# Side-chain swaps in a minibinder against a DUF3237 protein

The starting design is an 81-residue minibinder that lays the face of a β-sheet against a DUF3237 domain-containing protein from Eubacteriales.

Target sequence: MIEKPVLIVDVELDEIYEVNGKKGQASMLLFHGTAKGDNFIGRILPGAVDTQKELAEQPRLLSARYIIQGEDSAGNMCHIFIENNSVPGSEYTKPIIYTDSEELQWLETADLYGTLCGKPNGVIISFFKKQ

Starting binder: LERFKVYDSDVELDRNGELIPFRWTVYLVYDDERETWYYEQWLRRLETGELQPVHLDERGYVEFGGERLQVANSRAARRIR

Backbone model:
Amino acid sequence: MIEKPVLIVDVELDEIYEVNGKKGQASMLLFHGTAKGDNFIGRILPGAVDTQKELAEQPRLLSARYIIQGEDSAGNMCHIFIENNSVPGSEYTKPIIYTDSEELQWLETADLYGTLCGKPNGVIISFFKKQ
Amino acid sequence: LERFKVYDSDVELDRNGELIPFRWTVYLVYDDERETWYYEQWLRRLETGELQPVHLDERGYVEFGGERLQVANSRAARRIR
Repeated sequence: MIEKPVLIVDVELDEIYEVNGKKGQASMLLFHGTAKGDNFIGRILPGAVDTQKELAEQPRLLSARYIIQGEDSAGNMCHIFIENNSVPGSEYTKPIIYTDSEELQWLETADLYGTLCGKPNGVIISFFKKQ
Repeated sequence: LERFKVYDSDVELDRNGELIPFRWTVYLVYDDERETWYYEQWLRRLETGELQPVHLDERGYVEFGGERLQVANSRAARRIR
């Protein structure tokens, strides 16, 4: 059975700040956006940031941290924290998720992975359950 | 074929200083042979209705109708990989 994505995040980039050091490069990409799933709709709160680091001869590492505020299917206002991390050697990401929603508590322990698709001023992130 | 629309919005792309309105649509598509998901991106030119599949490159360009068009915010586009 083919599983639909459990959460889709529409990311719009804001400001990009960078440091080019001799040891490596670091970037902080600020962003905003929205998210939706079968039982959730919400928006990304201020302070969302994707921290990117690159050392010479090594893969670029990404770690995005953000909180989404929205409503679950019970109509309750709730929050979803996501830390979405790159996985060296993989095109997929590994998310860490916390939430105060009883309906969405399963996200905290589910075995998930993320995919990314570029768009004009950001990315689309789709999260899936692993088989 | 499982196919889900995951993005659909009006955008403007730059053709030599002229901003042209399009509808940018992204689908998540299941590839039965590889047993994995991939993205399809489409542009529809709003003036003409012309619809083509596209690919946004690392520099923020797409090819549409034999022309190269750039996303309007080229600074942010250069950060997309």

None of these binders has been made or assayed, so structures and outcomes alike are computed.

At the centre, binder Y39 lies across target T115, L116 and C117 and hydrogen-bonds to T115 and S126. To one side, binder F4, L28, Y30 and W37 cover the target's N-terminal stretch and F128. Binder V6 and Y7 share target I124, while binder V11, W24 and V71 gather around target P120. The binder's C-terminal tail reaches further along the surface, where its R79 forms a salt bridge with target E18 and its R81 sits near the like charge of target R60.

## R75H and A76E

The modelled interface after R75H and A76E is plausibly as stable as before. Binder R75 only grazes target E15 and I16, whereas histidine settles against I16. Next door, the glutamate gives up alanine's contact with target L13 and merely brushes that area. A small gain may cancel a small loss, and the starting design remains the current lead.

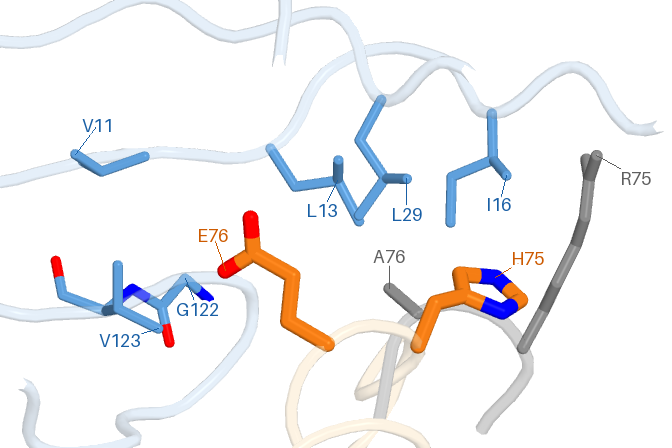
A76E and R75H near target L13, I16 and L29, with the old binder laid onto the new pose, old side chains gray, new ones orange and target residues blue. Here and below, any dashes link polar atoms that lie close in one sampled model; the text goes by what most predictions agree on, which may be fewer bonds.

## V6L, W37I and N73L

Together, V6L, W37I and N73L probably impair predicted binding. Binder residue 6 still meets target I8 and I124, and residue 37 still meets target I2 and F128. There are even additions, with binder L73 reaching target N121 and binder F4 reaching target I8. The contacts do not explain the decline, and the swaps are dropped.

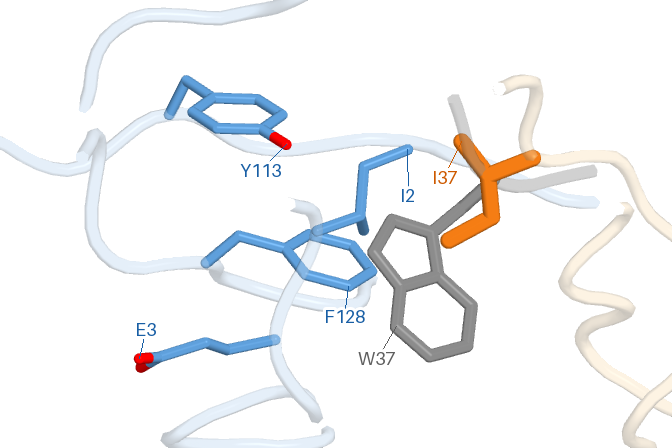
W37I beside target I2, E3, Y113 and F128.

## D32G, A77L and I80L

Computed binding, given D32G, A77L and I80L, stays level. In the tail, L77 finds target G118, L80 extends from target G122 to L29 and V123, and the backbone of binder R79 hydrogen-bonds to target Q52. Glycine at 32 loses only a glancing touch on target I2. The broader tail contact brings no net benefit here, so the current lead stands.

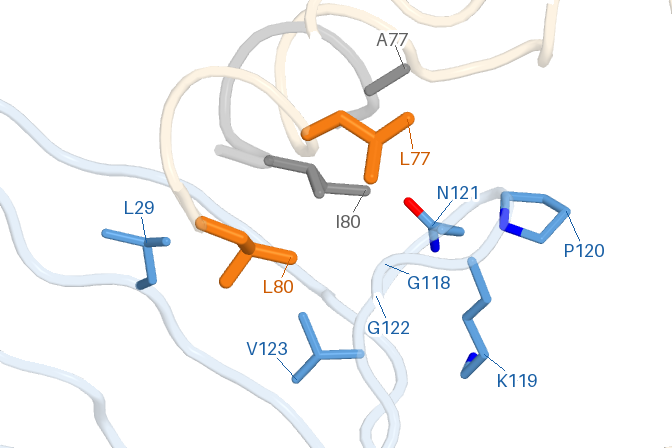
I80L and A77L with target L29 and the stretch from G118 to V123.

## E2M, Y39F and A77L

Introducing E2M, Y39F and A77L sharply lowers the binder's predicted affinity. The variant cannot be placed reliably on the target, so there are no new contacts to read. In the current lead, binder E2 and A77 hardly reach the target, while Y39 bonds to target T115 and S126. Losing the tyrosine hydroxyl is a tempting explanation, but three simultaneous swaps cannot establish it.

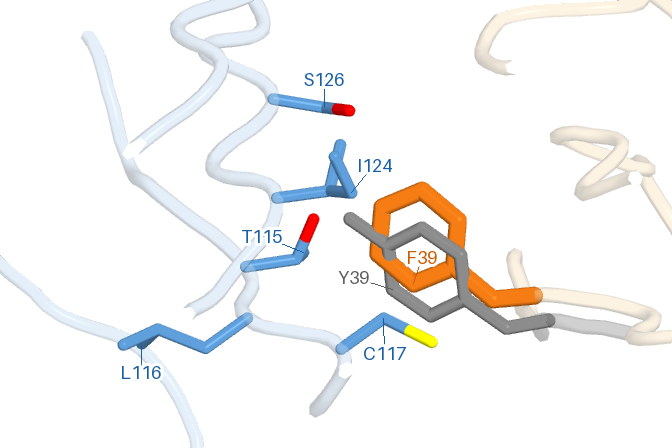
Y39F near target T115, C117 and S126, with the variant laid onto the earlier design's pose.

## F4G and L28H

Predicted engagement of the target wanes with F4G and L28H. Glycine removes the ring that rests on target K4, and it is generally a poor strand former. Histidine keeps leucine's contact with target F128 but trades P5 for T115, and binder Y39 loses its hydrogen bond to target S126. Either swap could be responsible, the histidine perhaps by disturbing the tyrosine's surroundings.

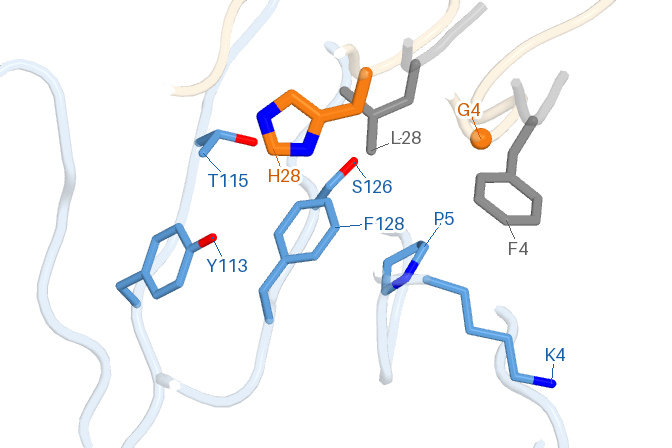
L28H and F4G among target K4, P5, T115, S126 and F128.

## Y30M and Y39F

After Y30M and Y39F, the computed interface is plausibly about as stable as the current lead's. Binder F39 loses the hydrogen bonds but still covers target T115 through C117 and adds I124, while binder M30 nearly lets go of target I2. The pose shifts, bringing binder Y7 onto target P120 and binder R78 into a salt bridge with target E18, though also near target R60.

The hydroxyl is therefore dispensable in this setting, which argues against blaming it alone for the earlier collapse. Neither swap is kept.

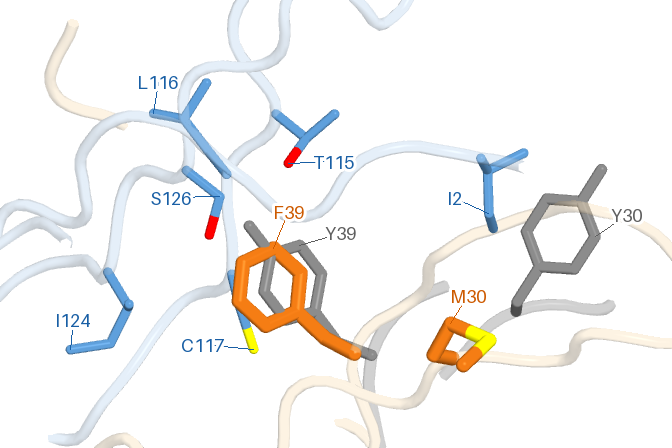
Y39F and Y30M with target I2, T115, C117, I124 and S126.

## Y7L and R75L

Y7L with R75L is predicted to impair binding. Leucine at 7 holds on to target K119 and I124 but no longer reaches D10. Leucine at 75 rests against target L13, where the arginine only skims E15 and I16. Since the tail gains contact, the shorter side chain at 7 seems the likelier cause.

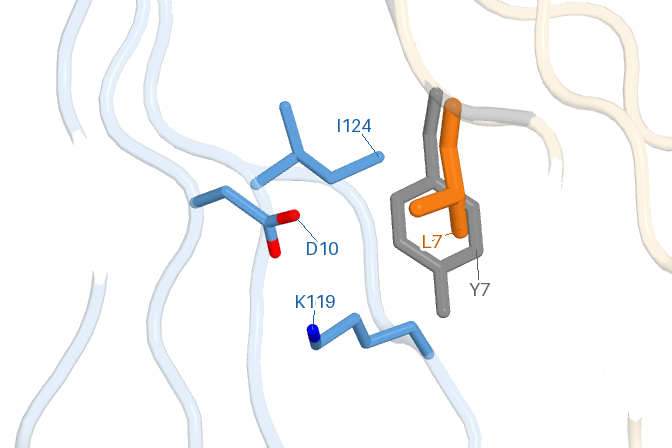
Y7L beside target D10, K119 and I124.

## L28K and Y39T

Modelled binding drops with L28K and Y39T. The lysine retains target F128 but loses P5, and the threonine touches only target C117, with the hydrogen bonds gone. The binder shifts, so that its F4 meets target E3 and P5, its V26 meets target C117, and its L56 leaves target K119. Unlike phenylalanine, threonine probably cannot span the target strand, and a charge at 28 may suit its nonpolar surroundings poorly.

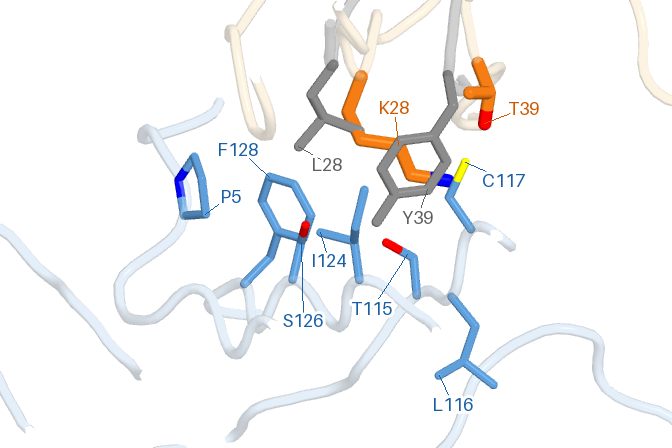
Y39T and L28K facing target P5, T115, C117, S126 and F128.

## L28M and V71R

Putting L28M and V71R into the binder greatly lowers its expected affinity, and no trustworthy pose emerges. In the current lead, L28 lies against target P5 and F128, and V71 against target P120. Methionine is a fairly conservative replacement, so a long, charged arginine beside the proline looks the more disruptive change, although neither is tried alone.

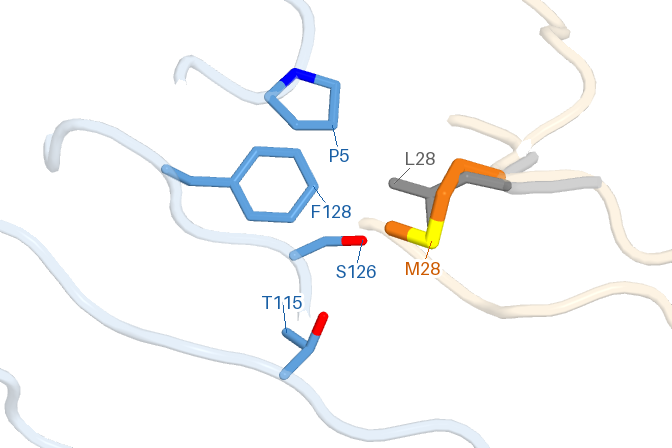
L28M near target P5, T115, S126 and F128.

## L28Y and Y30I

Computed engagement by the L28Y and Y30I variant falls away steeply. Its placement is too uncertain to assign contacts. Tyrosine may be too bulky for leucine's place by target P5 and F128, and isoleucine at 30 may fall short of target I2. Histidine, lysine, methionine and tyrosine at binder position 28 have now each appeared in a poorer variant, always alongside another swap.

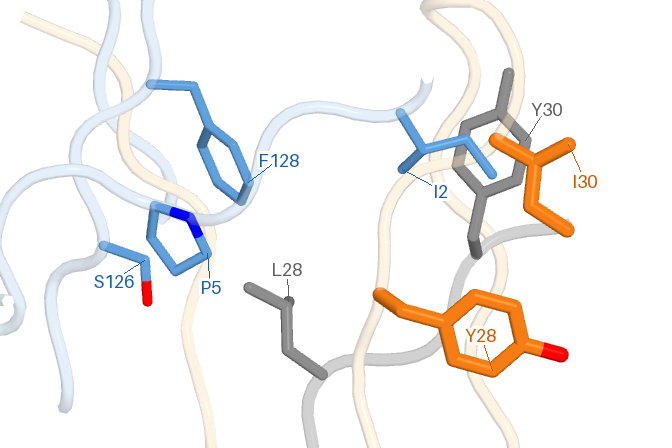
L28Y and Y30I near target I2, P5 and F128, with the variant laid onto the earlier design's pose.

## L56V, R79Q and I80L

The predicted interface after L56V, R79Q and I80L is plausibly less stable. Valine does not reach target K119 as leucine does. Glutamine forfeits the salt bridge to target E18 and only skirts L29, D50 and Q52, while binder L80 leaves target G122 for a faint touch on L116. Because I80L also appears in a neutral variant, the loosened tail probably reflects this combination more than the leucine itself.

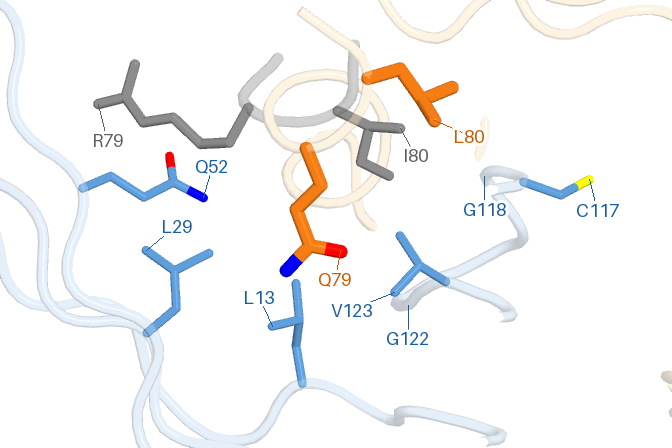
I80L and R79Q around target L29, Q52 and G122, with the old binder laid onto the new pose.

## L56E and A77V

L56E and A77V probably make no difference to modelled binding. Binder residue 56 loses target K119, and residue 77 loses its marginal contact with target P120. The contact at 56 thus appears expendable, which points toward the tail as the source of the previous variant's decline. The starting design is still the current lead.

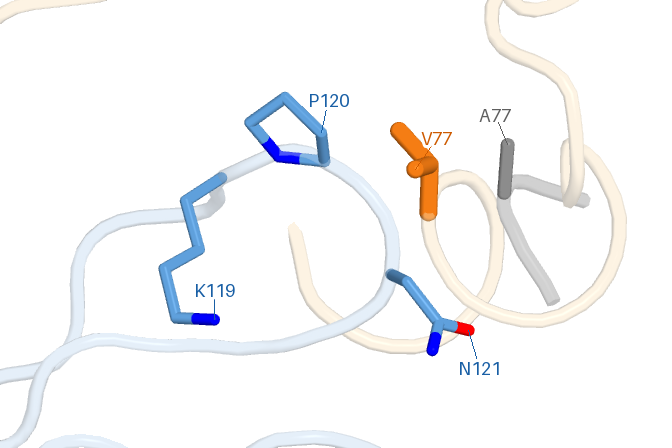
A77V beside target K119, P120 and N121.

## V26I and W37V

Predicted binding, given V26I and W37V, rises substantially. Binder V26 scarcely reaches target C117, whereas isoleucine, one carbon larger, sits against both C117 and K119. Valine at 37 keeps tryptophan's partners, target I2 and F128, with much less bulk. Elsewhere, binder Y7 gains target P120, binder Y30 gains target E3, and binder Q41 hydrogen-bonds to the backbone of target G118.

Both new residues are β-branched and suit a strand, and together they may let the sheet seat more closely. Shrinking residue 37 is no guarantee, however, since W37I belongs to a poorer variant. Both swaps are carried forward in the current lead.

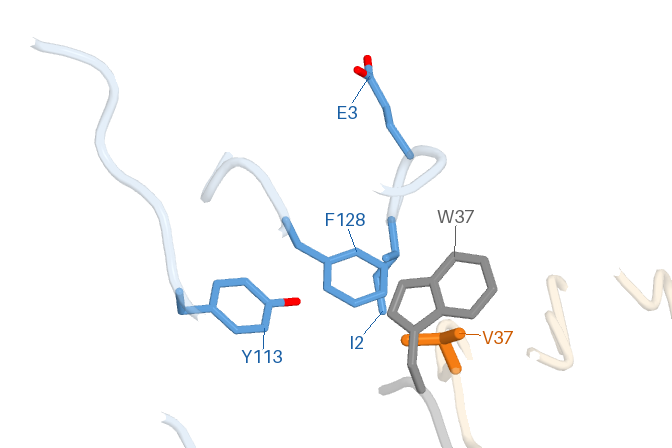
W37V against target I2, E3, Y113 and F128.

## W24F and Q41I

Adding W24F and Q41I raises the binder's predicted affinity. Phenylalanine keeps tryptophan's contact with target P120 and adds K119. Isoleucine stays on target C117 but gives up the hydrogen bond to G118. Binder Y7 trades target P120 for D10, and binder R79 loses a contact with target I16.

The patch around target C117 and P120 seems to reward nonpolar fit enough to cover the lost bond, though the credit belongs to the pair. Both swaps join the current lead.

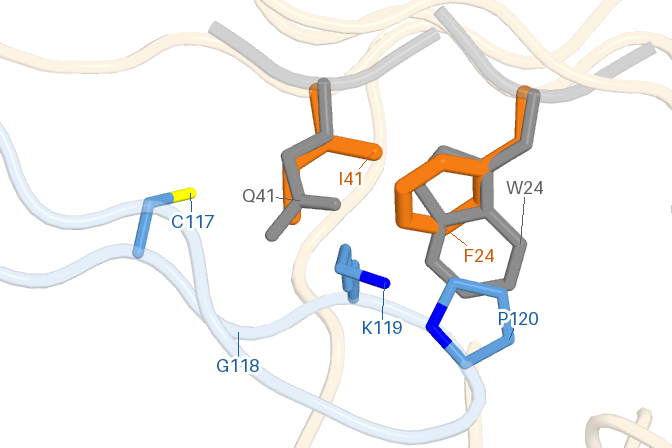
W24F and Q41I along target C117, G118, K119 and P120.

## Y7W, I80L and R81N

Modelled engagement intensifies with Y7W, I80L and R81N. Tryptophan keeps target K119 and I124, adds P120, and hydrogen-bonds to D10, presumably through its ring NH. Binder L80 retains isoleucine's hold on target G122 and V123 and spreads to L13, L29 and D50.

Binder R81 simply leans on target L62 in the current lead. Asparagine nestles against both target L62 and N84 and bonds to their backbones, while its own backbone bonds to target D50 and N84. Binder R79 also gains target L62, and binder V6 loses target I124. The tail looks better anchored, but its share cannot be separated from the tryptophan's. All three swaps are carried forward.

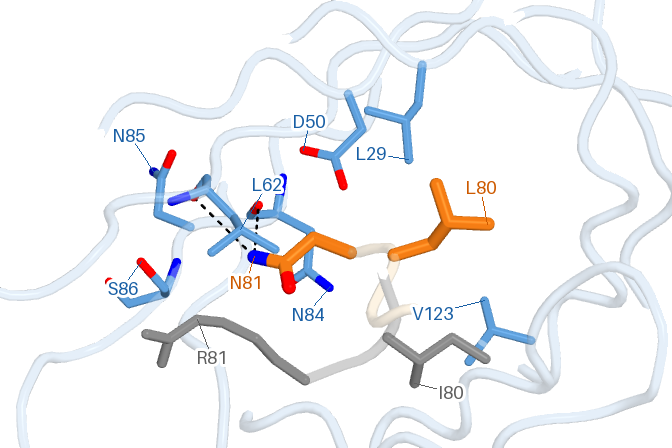
R81N and I80L among target L29, D50, L62, N84 and V123, with the old binder laid onto the new pose.

## F24Y, I26W and D32I

The computed interface after F24Y, I26W and D32I is plausibly far less stable, with no dependable pose to inspect. In the current lead, F24 lies against target K119 and P120, I26 rests on target C117, and D32 just brushes target M1. Tryptophan may overfill the space at 26, though the added hydroxyl at 24 or a hydrophobic residue in the loop at 32 could contribute. These swaps are set aside.

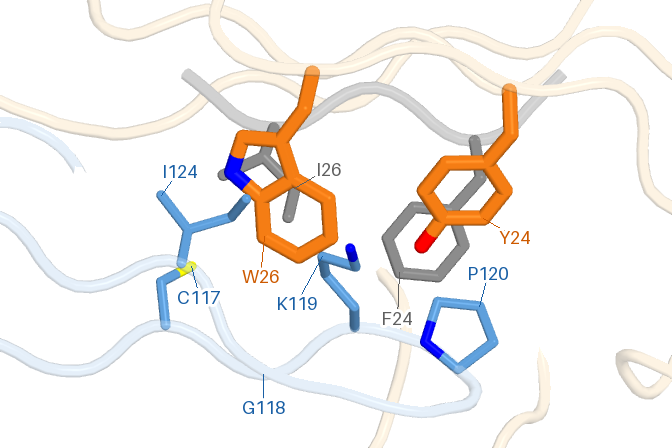
I26W and F24Y near target C117, K119, P120 and I124.

## The design with Y7W, W24F, V26I, W37V, Q41I, I80L and R81N

The best design of the series carries these seven swaps. It is predicted to bind far better than the start, and its interface is modelled with confidence.

Final binder: LERFKVWDSDVELDRNGELIPFRFTIYLVYDDERETVYYEIWLRRLETGELQPVHLDERGYVEFGGERLQVANSRAARRLN

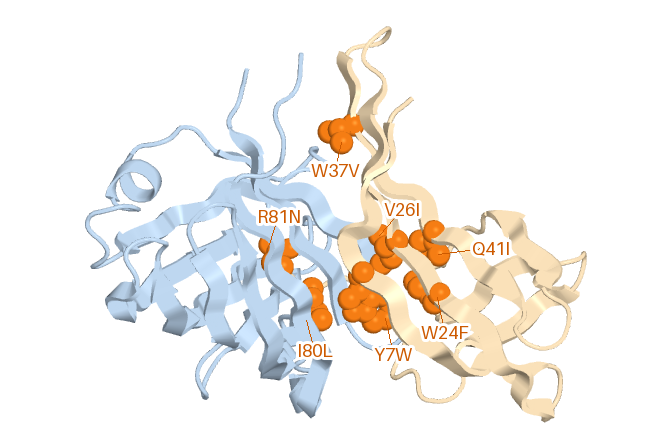
The whole final complex, with the target pale blue, the binder pale orange and side chains that differ from the start as orange spheres.

## What this target wants from a binder

The predictions favor a largely nonpolar sheet over the target's stretch from T115 to P120. That means isoleucines at binder 26 and 41 against target C117, phenylalanine at 24 and valines at 11 and 71 around target P120, and tryptophan at 7 reaching target D10. Binder position 39 appears to need an aromatic ring, with tyrosine adding hydrogen bonds that can sometimes be spared. Toward target I2, P5 and F128, the favored binder set is L28, Y30 and a compact V37. In the tail, it is leucine at 80 and a small, hydrogen-bonding asparagine at 81, while loop positions 56 and 77 look tolerant.

Since every swap comes in company, the cautions are inferences. The predictions argue against replacing binder L28, shortening residues 7 or 39, putting glycine at 4, a charge at 71 or a very large ring at 26, and loosening the tail. They give no consistent reward for extra hydrophobic contact in the loops, and favor side chains sized to fit the central strands.